Scientist: The target is large ribosomal subunit protein uL24: MAAKIKKGDLVQVITGAKAERGGDRGKQGKVLRVFTDTNRVLVEGINRVTKHTRVGQSQRGTKTGGIEVVEAPIHISNVALVDPSTKKPTRVGFRLDTVEKNGVKKTVRIRVSKSSGKDI

The starting design is a 68-residue minibinder: GGPSRSARVFDAVLEEIIARAERILGRRVSRRERRAYHGFLADFAHREKRFPEPAEAEAFIRRFARAQ

Modelled complex:
Amino acid sequence: MAAKIKKGDLVQVITGAKAERGGDRGKQGKVLRVFTDTNRVLVEGINRVTKHTRVGQSQRGTKTGGIEVVEAPIHISNVALVDPSTKKPTRVGFRLDTVEKNGVKKTVRIRVSKSSGKDI
Amino acid sequence: GGPSRSARVFDAVLEEIIARAERILGRRVSRRERRAYHGFLADFAHREKRFPEPAEAEAFIRRFARAQ
């Protein structure tokens, strides 16, 4: 049963070249955004790419554009959820809980780290 | 810079690709096309460590349209 990655989760990159060799594998980062339609996530500090900003026309002799480094999304198959208490990747289980929102009781699934038994 | 900037930059590049596709195709892009362009952009950036040039995006746009 695959856990759904959420904004704010800590994840570790599990594919590609190792961090010691200039890649991202082994690096951990916070999920900044989830792209559910394409099963991709934007992760802080991960998959940094360059973007050349268009040169402004405003002034003479000097280009006003630049090079911007940004994170770009990666497919969720490249990451594993990290247990925040142990700081290590973990398999995820679920437990059911009842919460009340606006006077309505709901059953929710709470993600649980299998390595520590704690909620994620 | 920051986390929201990266998302905004990616979205802006995607919107540029969509606008180009609409000019090339002469119609609005479908939801399926939008998802395909999103996947193309993300996968390209992951592989190449840069965003695609206009010609690279156009090649994908035309290729995907032919496969429809």

Where does it sit?

Colleague: None of these binders has been made or tested; structures and binding effects alike are predictions. Two helices and a loop lie across the target's strands and neighbouring loops. From helix 1, Arg5 and Asp11 form salt bridges with target Glu68 and Arg33, and Ser6 hydrogen-bonds to target Glu71. Helix 2 runs past target Phe35, Thr38 and Arg40. The following loop rests Phe51 against target Val49, Lys51 and Val70.

Scientist: Taking that as the parent sequence, should the A42Q variant be considered a downgrade?

Colleague: Yes, a large predicted downgrade. Ala42, in helix 2, only grazes target Arg40 and Pro73, and with glutamine the binder has no reliable placement. There may be too little room for a longer side chain.

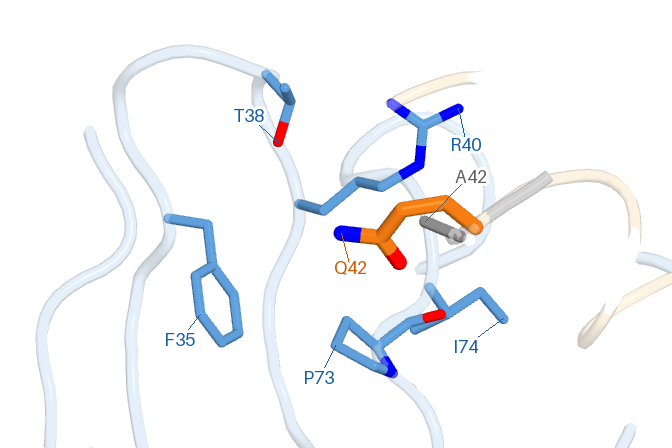
A42Q near target Phe35, Arg40 and Pro73, with the old side chain gray, the new one orange and target residues blue. Only one of the repeated predictions is pictured each time, with dashes for its possible hydrogen bonds; the text goes by what most predictions agree on, which may be fewer bonds.

Scientist: Does D43Q reduce binding?

Colleague: Yes, predicted binding falls sharply. Asp43 in helix 2 forms a salt bridge with target Arg40. Glutamine is polar but uncharged, and no convincing complex emerges, which suggests the charge matters.

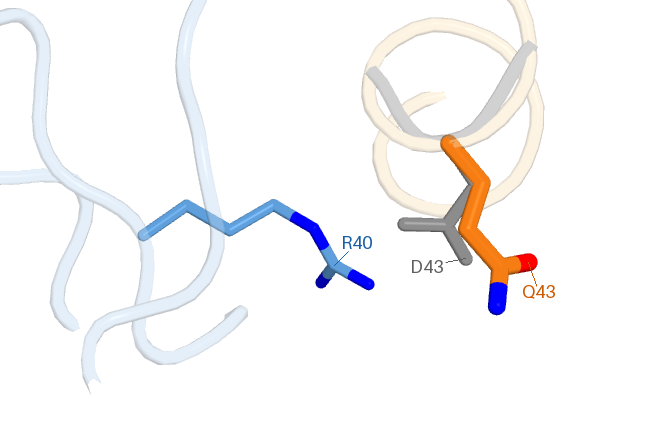
D43Q beside target Arg40, overlaid on the parent's pose.

Scientist: How would you sort G1Q with R50E: stronger, weaker or no change?

Colleague: Much weaker, as modelled. Binder Gly1 has no persistent contact, while Arg50, in the loop after helix 2, brushes target Val49 and Thr50. The variant cannot be placed confidently. Reversing a charge near the interface is the likelier cause, but the changes are not separated here.

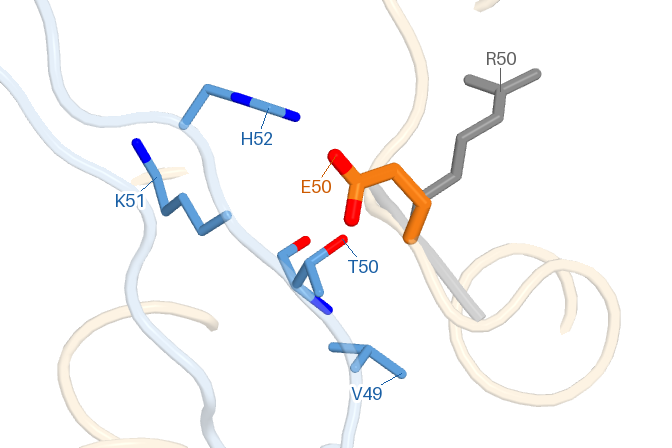
R50E near target Val49, Thr50 and Lys51, overlaid on the parent's pose.

Scientist: Can you tell me whether D43W improves affinity?

Colleague: No, predicted affinity drops steeply. A bulky, neutral ring replaces the acid that pairs with target Arg40, leaving no dependable pose. Like glutamine, tryptophan cannot form that salt bridge, which probably explains both losses.

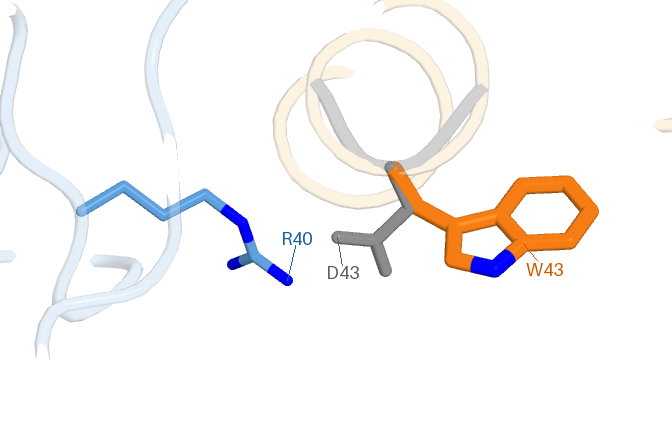
D43W beside target Arg40, overlaid on the parent's pose.

Scientist: Pick the word for D43E with K49Q: stronger or weaker?

Colleague: Weaker, by a wide predicted margin. In the parent, loop residue Lys49 hydrogen-bonds to target Asn47 and pairs backbone to backbone with target Thr50. The variant's placement is uncertain. Glutamate keeps the charge facing target Arg40, so suspicion leans toward K49Q, although the acid's extra length could also matter.

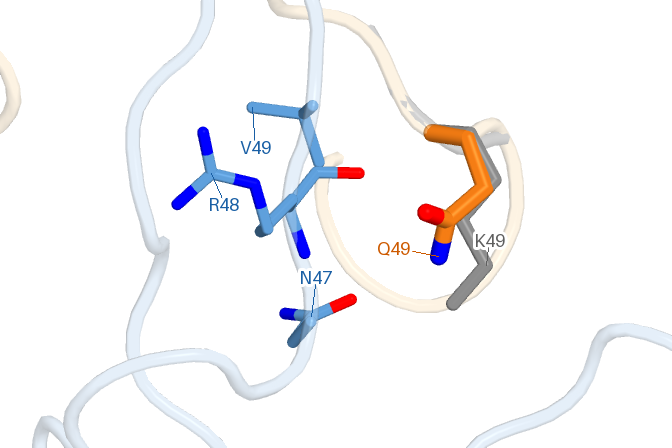
K49Q near target Asn47, Arg48 and Val49, overlaid on the parent's pose.

Scientist: Before I order A36I with H46N, does it hurt binding?

Colleague: No, it is predicted to help, and both changes enter the parent sequence. Both lie in helix 2. Position 36 makes no steady target contact with either side chain. His46 lies against target Asn47 and Ile74, whereas the smaller Asn46 keeps only Asn47. These contacts don't explain the gain, and neither change can take the credit alone.

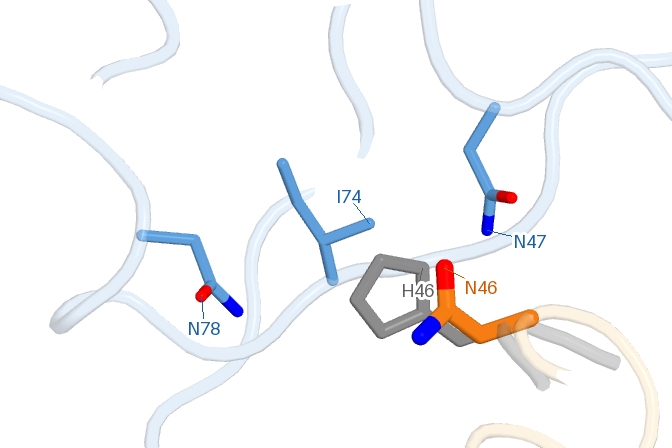
H46N near target Asn47, Ile74 and Asn78.

Scientist: Is A7V with F10L a downgrade from that new parent?

Colleague: Yes, a predicted downgrade. In helix 1, Val7 settles against target Arg33 and Leu42, which alanine only skims. Leu10 keeps Phe10's contact with target Pro73 and adds Phe35 and Leu42. Elsewhere, binder Ala42 now presses on Pro73, but binder Lys49 loses a backbone hydrogen bond to target Thr50. The new packing may shift the binder at the loop's expense.

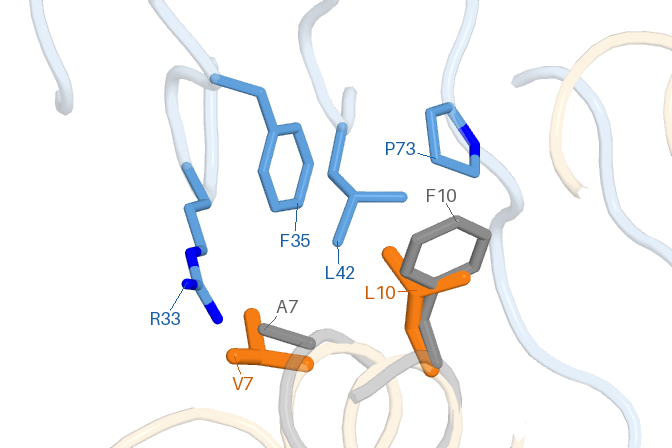
A7V and F10L among target Arg33, Phe35, Leu42 and Pro73.

Scientist: Does G39A reduce binding?

Colleague: Yes, it reduces computed binding. Gly39 in helix 2 lightly touches target Arg40; alanine's methyl also brushes target Thr38. Binder Arg5 even gains a hydrogen bond to the backbone of target Val69, so the contacts leave the loss unexplained.

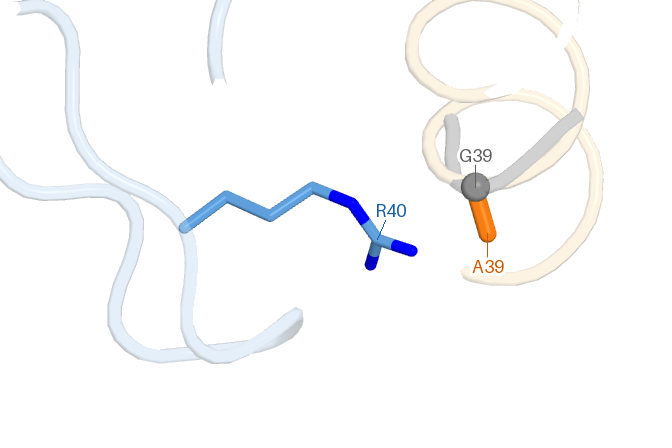
G39A beside target Arg40.

Scientist: Which bin for V13M: stronger, weaker or no change?

Colleague: No appreciable predicted change, so the parent stays. At this helix 1 position, valine and methionine both lean on target Lys51. A longer nonpolar side chain apparently adds little.

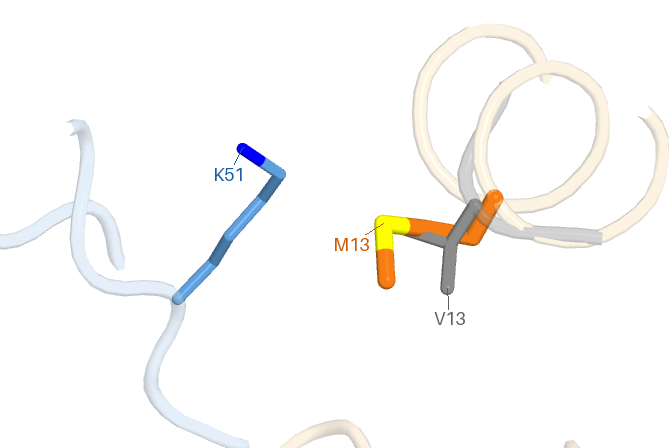
V13M beside target Lys51.

Scientist: Does V13E with G39A improve affinity?

Colleague: Yes, predicted affinity improves, and both changes join the parent sequence. Glu13 turns a packing contact with target Lys51 into a salt bridge, while Ala39 again grazes target Thr38 and Arg40. Since G39A alone is unfavorable in the same parent, the gain points to V13E, presumably because it complements the lysine's charge as valine and methionine cannot.

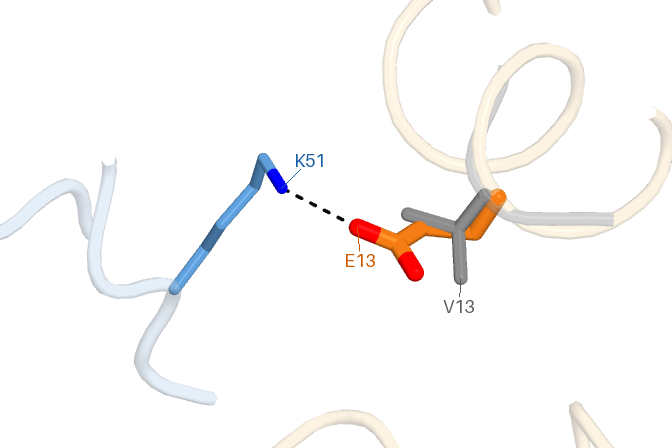
V13E beside target Lys51.

Scientist: Stronger or weaker for H38E?

Colleague: Stronger in the prediction, and it is carried forward. In helix 2, histidine and glutamate both sit against target Phe35 and Thr38 and hydrogen-bond to Thr38, so the contacts give no clear reason. A negative charge may suit the neighbourhood of target Arg40, though no salt bridge appears.

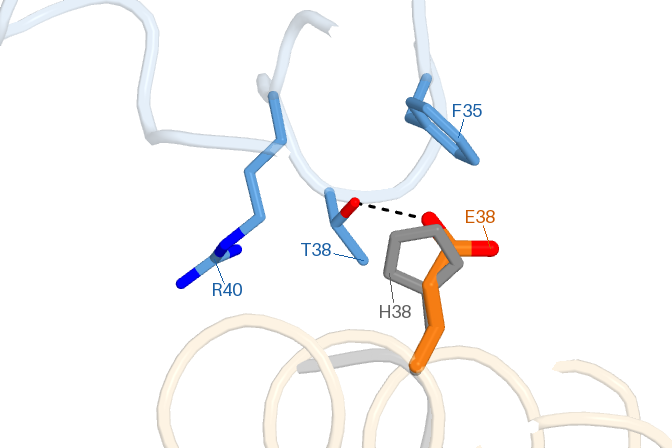
H38E near target Phe35, Thr38 and Arg40.

Scientist: Before V9A with N46S goes on the order sheet, does it hurt binding?

Colleague: No, it is modelled as essentially neutral, and the parent stays. In helix 1, Ala9 scarcely reaches target Lys51 and Val70, where valine fits snugly. Ser46 trades packing against target Asn47 for hydrogen bonds to Asn47 and the backbone of target Pro73, and binder Ala42 gains packing against Pro73. The gains and losses may cancel.

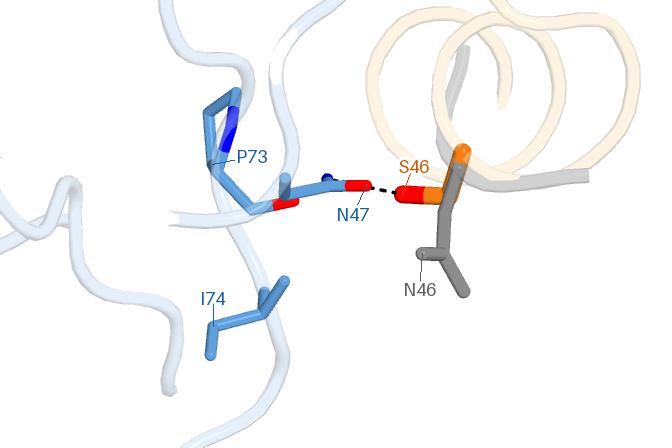
N46S near target Asn47, Pro73 and Ile74.

Scientist: Should E16F with K49Y count as a downgrade?

Colleague: Yes, a severe one by prediction. Glu16 in helix 1 just reaches target Arg54, while phenylalanine makes no lasting contact. Tyr49 keeps the backbone hydrogen bonds with target Thr50 but loses lysine's bond to target Asn47. That bond may matter, though removing an acid near Arg54 could contribute too.

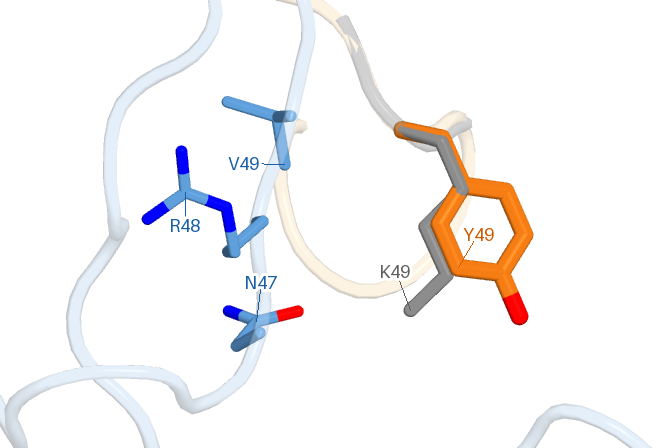
K49Y near target Asn47, Arg48 and Val49.

Scientist: Does V9A with A42R reduce binding?

Colleague: Yes, expected binding drops greatly, with no trustworthy pose. The changes shorten the side chain against target Lys51 and Val70 and put a long, positive one by target Arg40 and Pro73. V9A is tolerated alongside N46S, and glutamine at 42 is also very costly, so crowding at 42 seems likelier, perhaps with charge repulsion.

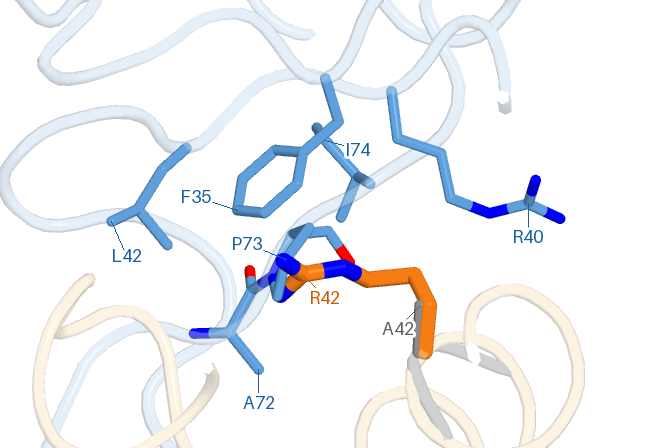
A42R near target Phe35, Arg40 and Pro73, overlaid on the parent's pose.

Scientist: Sort R50Y: stronger, weaker or no change?

Colleague: A far weaker predicted binder. Arg50 has only glancing contact with target Val49 and Thr50, yet tyrosine leaves the binder's placement unresolved. Those contacts don't account for such a loss, but it strengthens the suspicion against R50E.

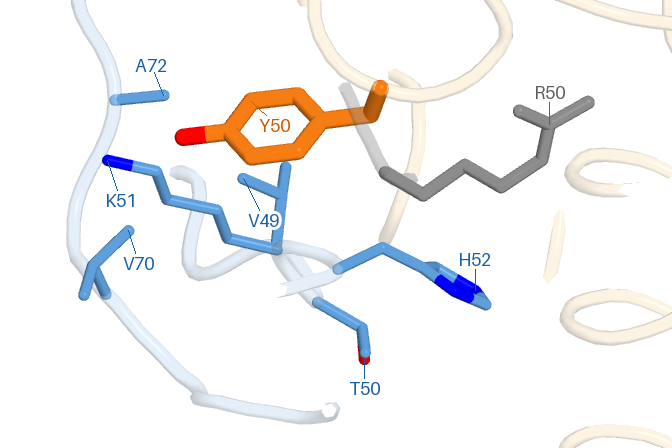
R50Y near target Val49, Thr50, Lys51 and His52.

Scientist: Does D43E on its own improve affinity?

Colleague: No, predicted affinity is steady, and the parent keeps Asp43. Glutamate preserves the salt bridge with target Arg40. Binder Ala42 gains packing against Arg40, while binder Asn46 loses its packing against target Asn47. Charge seems to matter more than length here. That also implicates K49Q in the earlier pair, although the parent differs.

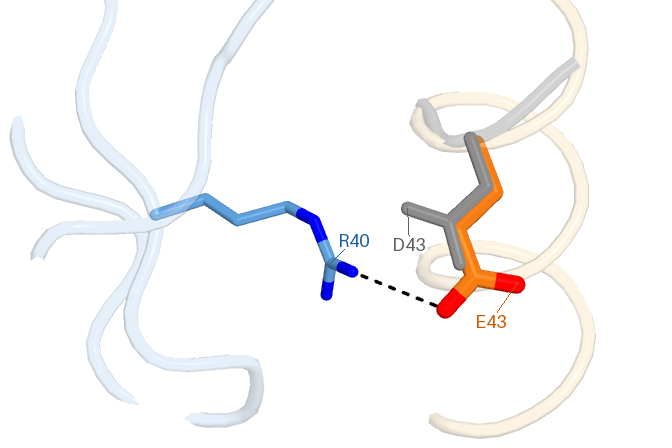
D43E beside target Arg40.

Scientist: Which design comes out best overall?

Colleague: The one carrying V13E, A36I, H38E, G39A and H46N, predicted to bind far better than the start: GGPSRSARVFDAELEEIIARAERILGRRVSRRERRIYEAFLADFANREKRFPEPAEAEAFIRRFARAQ

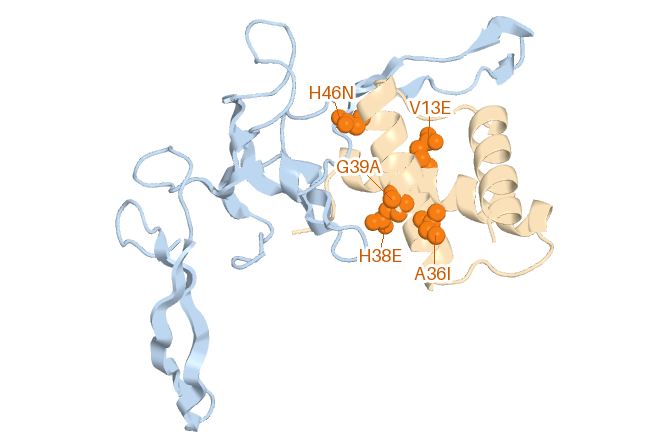
The final complex, with the target pale blue, the binder pale orange and side chains that differ from the start as orange spheres.

Scientist: What does this target want from a binder?

Colleague: The predictions favor acids facing its basic residues: binder Glu13 against target Lys51, and aspartate or glutamate at 43 against target Arg40. They also favor glutamate over histidine at 38, beside target Phe35 and Thr38, a small residue at 42, arginine at 50 and probably lysine at 49. Asparagine or serine appears acceptable at 46, though both appear only in paired changes.

Binder Arg5 and Asp11 supply further salt bridges, Ser6 supplies hydrogen bonds, and Val9, Phe10 and Phe51 provide nonpolar packing, though no variant isolates their contributions.

The predictions argue against neutralizing 43, enlarging 42, putting tyrosine at 50, combining A7V with F10L, or adding G39A alone. Extra contacts need not improve predicted binding, and residues that hardly touch the target can be among the least replaceable.